The target was a flavodoxin domain-containing protein from Gelidibacter japonicus.

Target sequence: MTKALVVYASFTGTTKEIAEILAADLREHQVEVLIRECTEVYPAEYLENDICVMATYTYGSDGALPEEAEDFFYDLQEVDLTGKIFGVLGVGRSDLR

Starting minibinder sequence: QNNYTPRDFIRRLRRAVRTALERAGIPADGIRLDEPRLRRLARENPLFAYVPPPGQAREALRQ

Predicted complex (target, then binder):
Amino acid sequence: MTKALVVYASFTGTTKEIAEILAADLREHQVEVLIRECTEVYPAEYLENDICVMATYTYGSDGALPEEAEDFFYDLQEVDLTGKIFGVLGVGRSDLR
Amino acid sequence: QNNYTPRDFIRRLRRAVRTALERAGIPADGIRLDEPRLRRLARENPLFAYVPPPGQAREALRQ
Repeated sequence: MTKALVVYASFTGTTKEIAEILAADLREHQVEVLIRECTEVYPAEYLENDICVMATYTYGSDGALPEEAEDFFYDLQEVDLTGKIFGVLGVGRSDLR
Repeated sequence: QNNYTPRDFIRRLRRAVRTALERAGIPADGIRLDEPRLRRLARENPLFAYVPPPGQAREALRQ
């Protein structure tokens, strides 16, 4: 069965809500979906999945990452997702933090 | 301009989901997404979606 891991970083709940909407549609297509907050999971868990999603918020014109996601993103640089289906989505707010 | 309209965001997200399902070998018919809920969220926030080419996950995270 195709598996997906959706990891989110959310400040106001908006990014989490988007992650939940995405997960529901994937589940309708017989994908087993796990949703985790970025501090609850290590990026190596993506390797046990076929579809890998990061739902995050960013701020500033350069898309700065949230502080709670920094460790996750640093650790992700060590993970080889070659061959995985990977996507990023979320909220770009210039006035966050 | 960096902002997606709600319609553009939903179109991009649907395409990303279709691409993911097709690459996983799953028929990608009937991608509905909760469109009314997404439209509300997109009116209140600038939203984005990006699917990197295979093997380029690090570049996607650079924003």

All structures and effects on binding described here were computed predictions, not measurements.

## Candidate 1: R32A, L33M, L41Q

In the starting binder, loop residues Arg32 and Leu33 hydrogen-bonded through their backbones to target Asp25, and Leu41 in helix 2 lay against target Glu17. Under R32A, L33M and L41Q, predicted affinity fell sharply. The model could not place the binder reliably, so contacts offered no explanation. The starting design remained the running best.

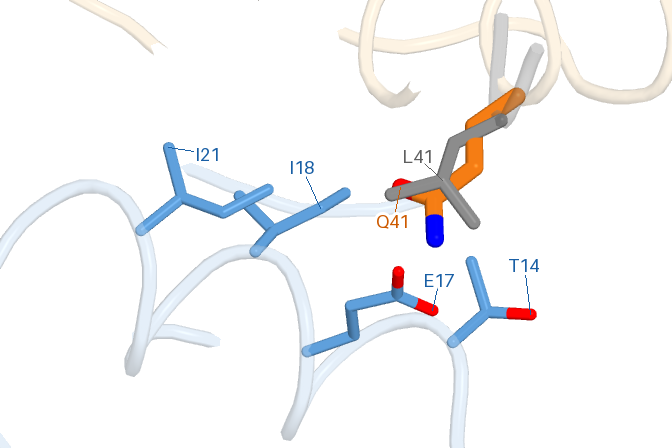
L41Q beside target Thr14 and Glu17, with the old side chain gray, the new one orange and target residues blue. These views use one predicted model apiece and draw its polar contacts as dashes; the discussion ignores those that don't recur across predictions.

## Candidate 2: R37Y, R40H, P52F

Arg37 and Arg40 in binder helix 2 formed salt bridges with target Glu17, while loop residue Pro52 touched target Phe86. Introduced into the running best, R37Y, R40H and P52F produced a large predicted loss in binding. No dependable complex emerged, though removing positive charge opposite a glutamate may have contributed.

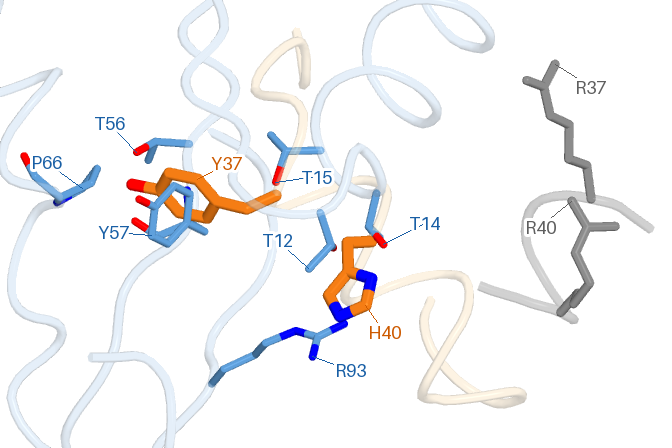
R37Y and R40H laid onto the earlier pose, with target Thr12, Thr14 and Tyr57.

## Candidate 3: L33P, F48M, A57L

Binder Leu33 contacted target Asp25, strand residue Phe48 covered target Val88 to Val91, and Ala57 in helix 3 met target Phe86. With L33P, F48M and A57L, modelled binding became much worse. The binder's position was uncertain; proline, which cannot donate a backbone hydrogen bond, may have disturbed the loop.

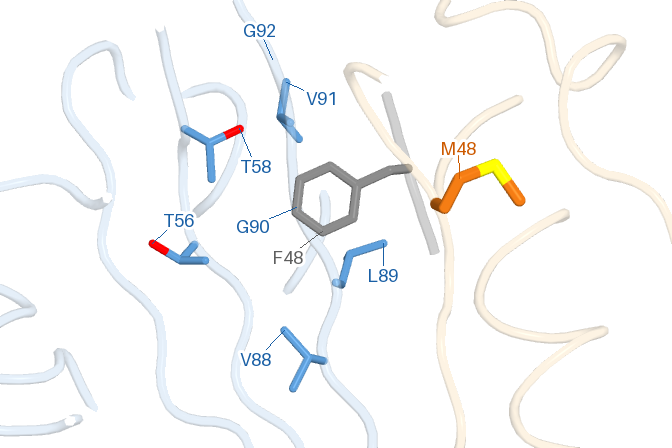
F48M beside target Val88 to Gly92.

## Candidate 4: E22R, L38A, F48H

The replacements E22R, L38A and F48H were made to the binder. Glu22 had no persistent partner, Leu38 touched target Ile21, and Phe48 lay along the target strand around Gly90. The predicted outcome was essentially no change, and the candidate was not kept.

His48 retained the backbone hydrogen bond to target Gly90 without the packing, and Ala38 scarcely reached target Ile21. New contacts from binder helix 1 to target Leu22 and Leu26 may have compensated.

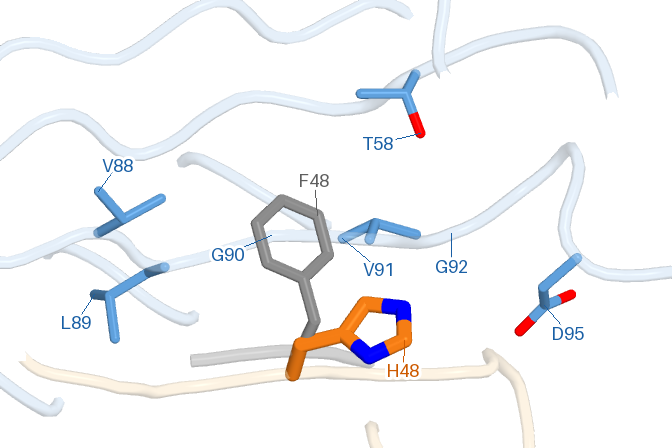
F48H beside target Thr58 and Val88 to Gly92.

## Candidate 5: E44R, P53E, A57Y

Binder Ala57 rested on target Phe86, whereas Glu44 and Pro53 made no lasting contact. Under E44R, P53E and A57Y, predicted affinity rose, and this candidate became the running best.

Tyr57 packed against target Leu76 and Phe86 and hydrogen-bonded to the backbone of Val79, although binder Arg40 lost its salt bridge. The reach of the ring and its hydroxyl plausibly helped, but the new binder charges at 44 and 53, neither in steady contact, could also have mattered.

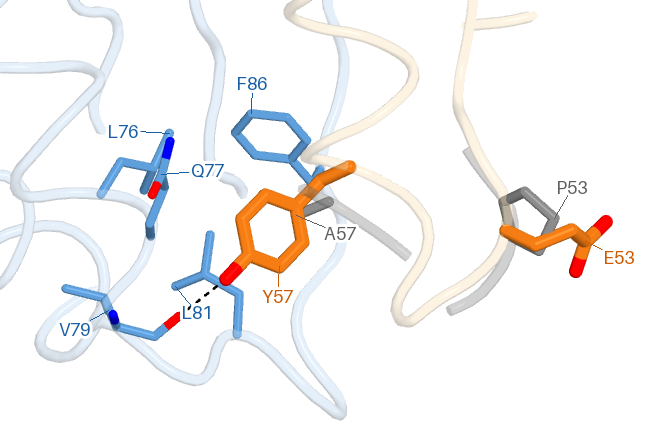
A57Y and P53E, with target Leu76, Val79 and Phe86.

## Candidate 6: A24P, L33A, P52A

Binder Ala24 grazed target Thr2 and Ile85, Leu33 held target Asp25, and Pro52 met target Phe86. Introduced together, A24P, L33A and P52A produced a steep loss in expected binding. No bound arrangement could be trusted. Proline may have disrupted helix 1, or the alanines may have loosened the loops.

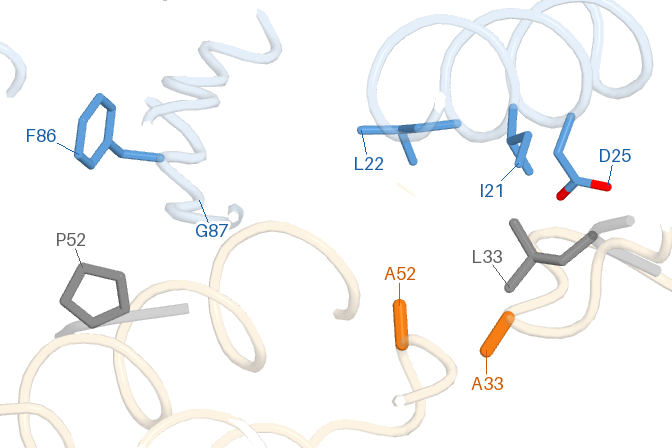
P52A and L33A laid onto the earlier pose, with target Asp25 and Phe86.

## Candidate 7: L33K, F48L, Y57V

Binder Leu33 lay on target Asp25, Phe48 along target Val88 to Gly92, and Tyr57 against target Leu76 and Phe86. When it came to L33K, F48L and Y57V, predicted binding grew far weaker. Without a credible complex, the loss could not be traced to any one replacement.

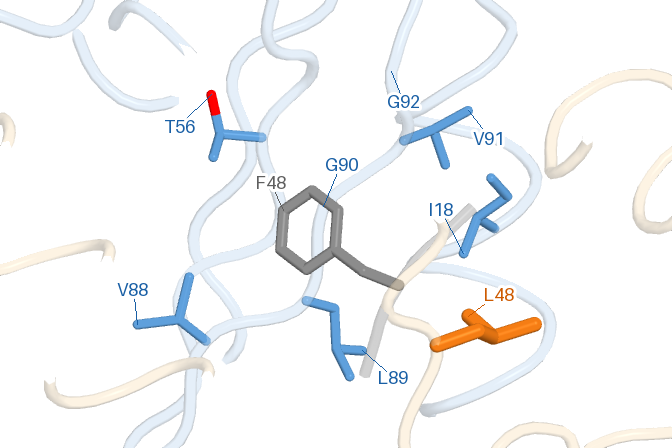
F48L beside target Ile18 and Val88 to Gly92.

## Candidate 8: Y4F

A single replacement, Y4F, was made at a binder loop position with no regular target contact. The computed outcome was no appreciable change, and tyrosine was retained. Phe4 likewise found no partner, suggesting that the hydroxyl mattered little to the interface.

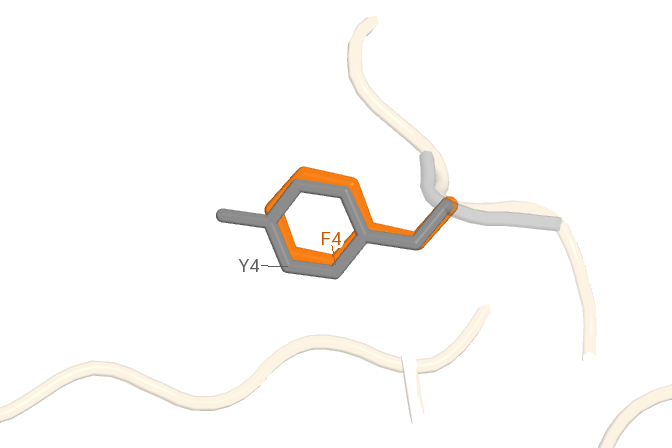
Y4F, with no target residue near enough to be drawn.

## Candidate 9: L21A, F48G, Y50M

Leu21 in binder helix 1 touched target His29, while Phe48 and Tyr50 paired with the backbones of target Gly90 and Val88. Under L21A, F48G and Y50M, predicted affinity dropped greatly. The binder found no convincing placement, perhaps partly because flexible glycine destabilized the pairing strand.

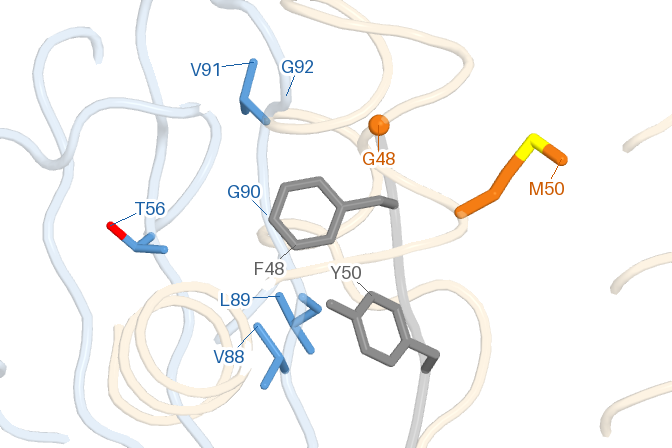
F48G and Y50M laid onto the earlier pose, with target Val88 to Gly92.

## Candidate 10: L41F, R58V, A60F

Binder Leu41 contacted target Glu17; in helix 3, Arg58 met target Gln77 and Ala60 brushed target Val88. Introduced into the running best, L41F, R58V and A60F produced a large loss in modelled binding.

Phe41 additionally reached target Thr14, but Val58 and Phe60 had no stable partners, and binder Arg37 stopped packing against target Glu17. The ring at 41 may have crowded that arginine.

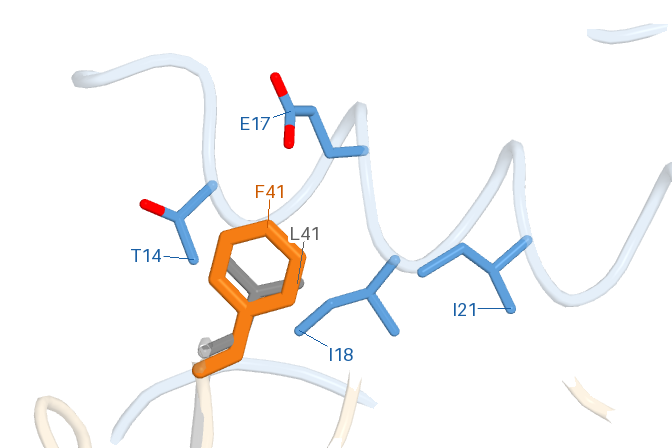
L41F beside target Thr14 and Glu17.

## Candidate 11: L13I, L21H, Y57F

Binder Leu13 lightly touched target Leu89, Leu21 met target His29, and Tyr57 hydrogen-bonded to target Val79. With L13I, L21H and Y57F, expected binding became much poorer. Phenylalanine lacks tyrosine's hydroxyl, but the complex was too uncertain to separate that difference from the changes in helix 1.

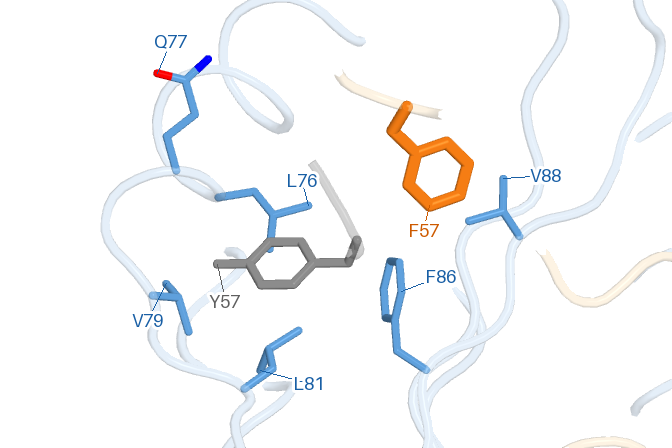
Y57F laid onto the earlier pose, with target Leu76, Val79 and Phe86.

## Candidate 12: A20L

The replacement A20L was made in binder helix 1, where alanine only just reached target Ile51 and Ile85. The predicted outcome was an improvement, and it was carried forward.

Leu20 packed against target Ile51, while binder Val17, Leu21 and Ala24 gained contacts with target Leu22, Leu26 and Ile51, respectively. Leucine probably filled a hydrophobic gap and seated the helix more closely.

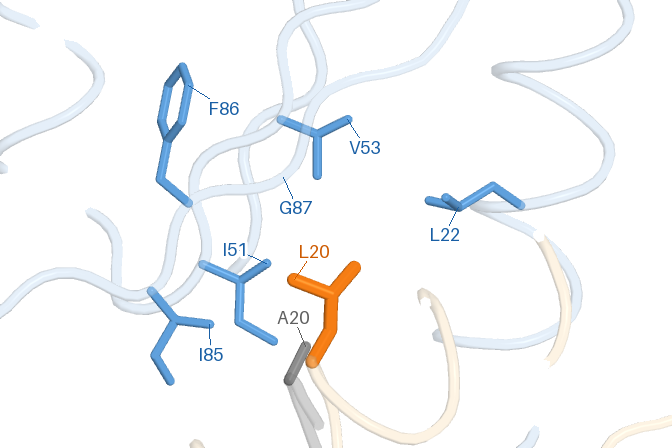
A20L among target Leu22, Ile51 and Ile85.

## Candidate 13: R32P, L38I, F48M

Binder Arg32 hydrogen-bonded to target Asp25, Leu38 touched target Ile21, and Phe48 spanned target Val88 to Gly92. Under R32P, L38I and F48M, predicted affinity went down.

Ile38 kept its contact, and Met48 kept the backbone pairing but packed only against target Gly90. Pro32 lost the hydrogen bond, and binder Asp29, Leu33 and Asp34 also lost contacts, suggesting that a distorted loop contributed.

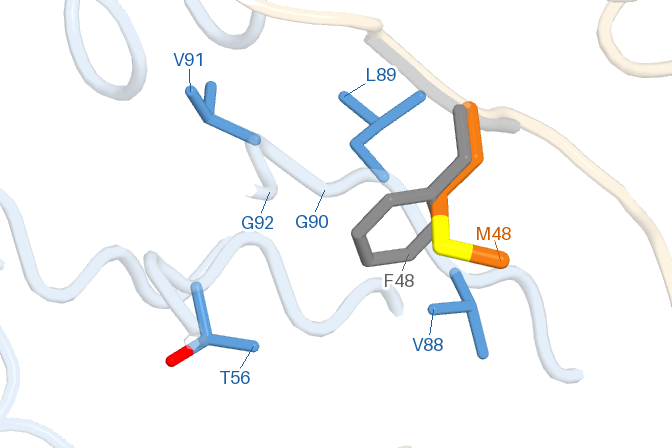
F48M beside target Thr56 and Val88 to Gly92.

## Candidate 14: L38F

Leu38 in binder helix 2 rested against target Ile21. Introduced alone, L38F produced a large predicted loss in binding. Phe38 touched both target Ile18 and Ile21, so the contacts did not explain the decline. A rigid ring may have fitted poorly between the helices.

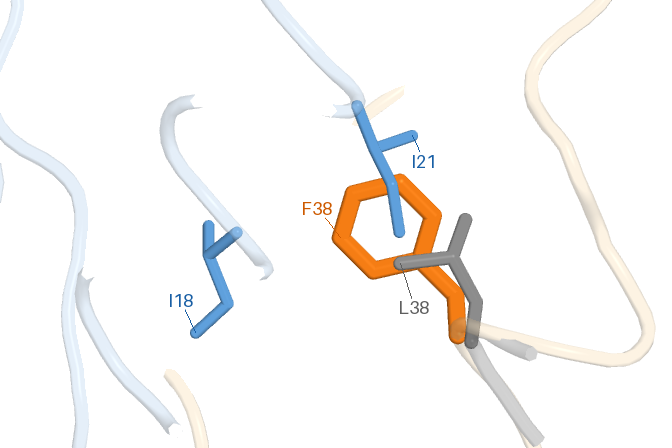
L38F against target Ile18 and Ile21.

## Candidate 15: Q1R, A24I, R44E

Binder Ala24 packed against target Ile51, while Gln1 and Arg44 had no consistent partners. In the case of Q1R, A24I and R44E, computed binding became far worse.

Ile24 met target Thr2 and Asp50 instead, Arg1 grazed target Asp95, and Glu44 remained unengaged. The branched isoleucine may have been too bulky, although the charge changes could not be excluded.

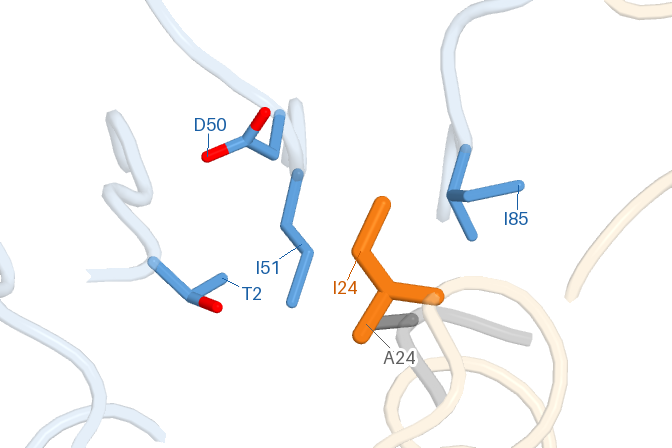
A24I among target Thr2, Asp50 and Ile51.

## Candidate 16: V17T, F48R, Y57M

The binder received V17T, F48R and Y57M. In the running best, Val17 touched target Leu22, Phe48 covered the target strand, and Tyr57 packed against target Leu81 and Phe86, hydrogen-bonding to the former's backbone. The predicted outcome was a decline.

Thr17 and Met57 preserved the packing, but the tyrosine's hydrogen bond disappeared and Arg48 kept only its backbone pairing. More polar side chains at 17 and 48 may have suited these nonpolar surfaces less well.

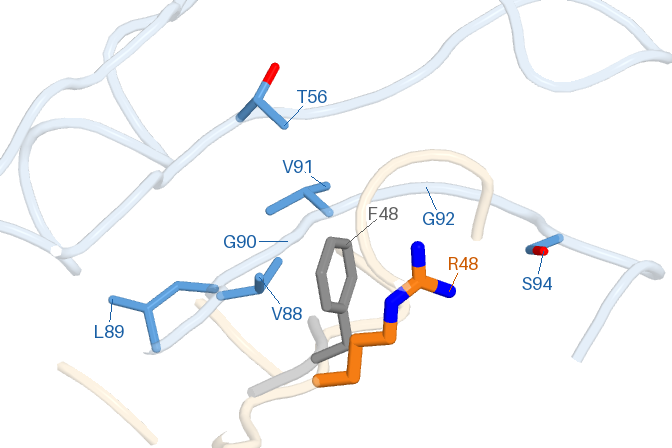
F48R beside target Val88 to Gly92.

## Candidate 17: G30N, Y50S, Y57V

Binder loop residue Gly30 skimmed target His29, Tyr50 paired with and packed against target Val88, and Tyr57 engaged target Leu81 and Phe86. Under G30N, Y50S and Y57V, predicted affinity went up, giving a new running best.

Asn30 made a backbone hydrogen bond to target His29, Ser50 preserved the strand pairing, and Val57 still touched target Phe86. Binder Pro54, Arg58 and Ala60 gained contacts with target Leu81, Phe73 and Val88, respectively. The smaller side chains may together have let helix 3 resettle; Y57V had fared badly alongside different replacements in candidate 7.

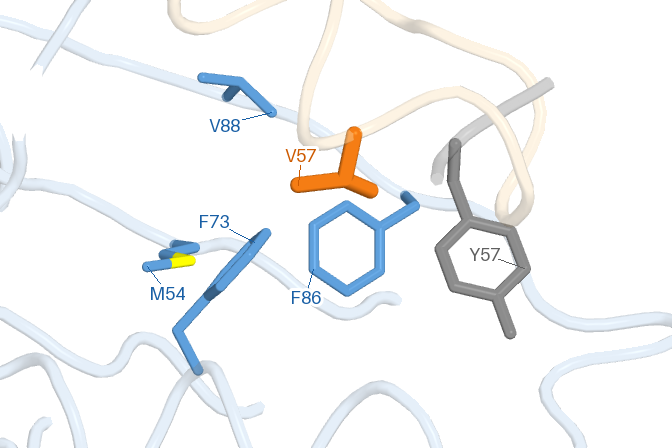
Y57V with the old binder laid onto the new pose, beside target Phe73, Phe86 and Val88.

## Candidate 18: L20F, L38Y, L41A

Binder Leu20 contacted target Ile51 and Ile85, Leu38 met target Ile21, and Leu41 touched target Thr14 and Glu17. Introduced into the running best, L20F, L38Y and L41A produced a severe loss in predicted binding.

Phe20 additionally reached target Val53 and Gly87, and Tyr38 hydrogen-bonded to target Leu22 and Asp25. However, the binder shifted, Ala41 made only marginal contact, and Arg37 lost its salt bridge to target Glu17. The larger rings may have displaced the binder.

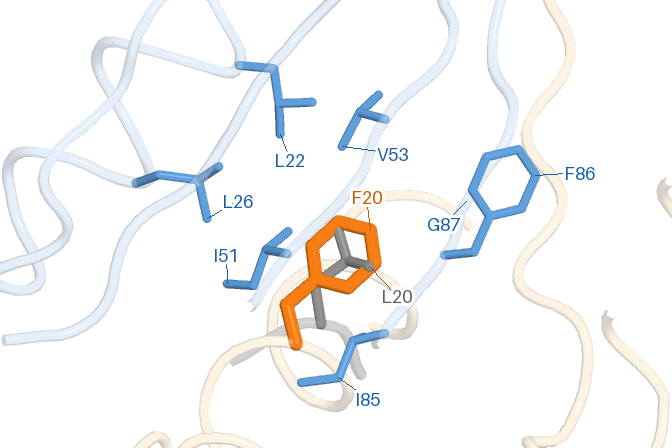
L20F among target Ile51, Val53, Ile85 and Gly87.

## Candidate 19: F9I, R58K, L61R

Binder Phe9 brushed target Ile18, Arg58 lay on target Phe73, and Leu61 nestled among target Thr58, Leu65 and Phe73. With F9I, R58K and L61R, modelled binding became much weaker. None of the new residues held a lasting contact. Placing a charge in the largely hydrophobic site of Leu61 may have loosened helix 3.

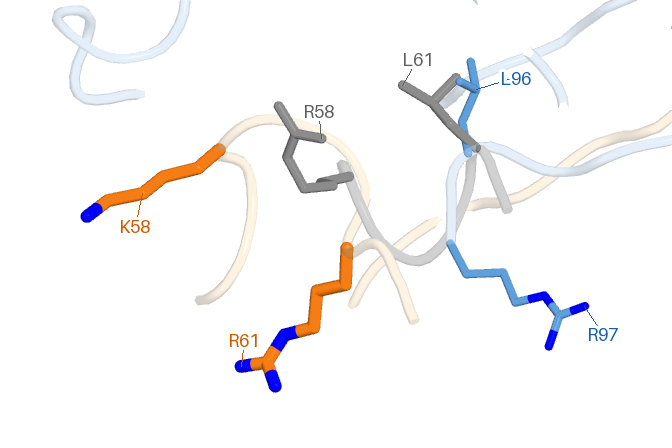
L61R and R58K with the old binder laid onto the new pose, beside target Leu96 and Arg97.

## The final design and the target's preferences

Candidate 17 was the best overall, with predicted binding far better than at the start. It carried A20L, G30N, E44R, Y50S, P53E and A57V.

Final sequence: QNNYTPRDFIRRLRRAVRTLLERAGIPADNIRLDEPRLRRLARRNPLFASVPEPGQVREALRQ

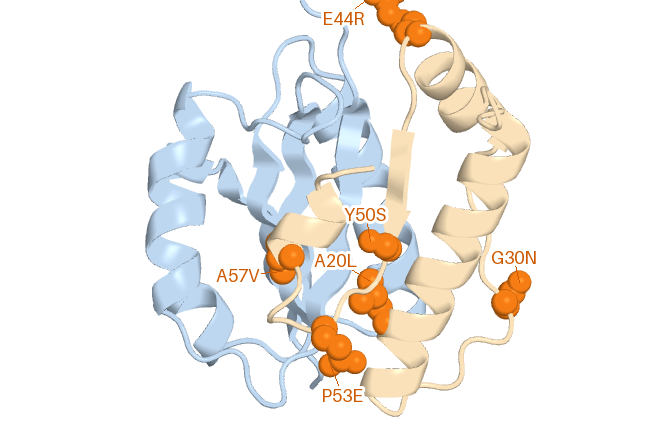
The final complex, with the target pale blue, the binder pale orange and side chains differing from the start as orange spheres.

The predictions favored a binder whose residues 46, 48 and 50 paired with the backbones of target Gly92, Gly90 and Val88. Side chains there had some latitude: serine served at 50, and histidine at 48 appeared in a neutral candidate, although no candidate lacking Phe48 improved.

Around this strand, they favored moderately sized hydrophobic residues. The clearest case was Leu20 against target Ile51 and Ile85, with a small Ala24 nearby. Leu38 suited target Ile21, and Leu61 suited target Leu65 and Phe73. Position 57 could meet target Phe86 with tyrosine or, alongside Asn30 and Ser50, valine. Binder Arg37 supplied positive charge opposite target Glu17 and Glu20.

The predictions argued against an aromatic ring at binder position 38 and, less directly, against bulk at 24 or charge at 61. Every candidate that replaced binder Leu21, Leu33, Leu41 or Pro52 was predicted to bind far worse, so retaining them appeared prudent, although none was changed alone.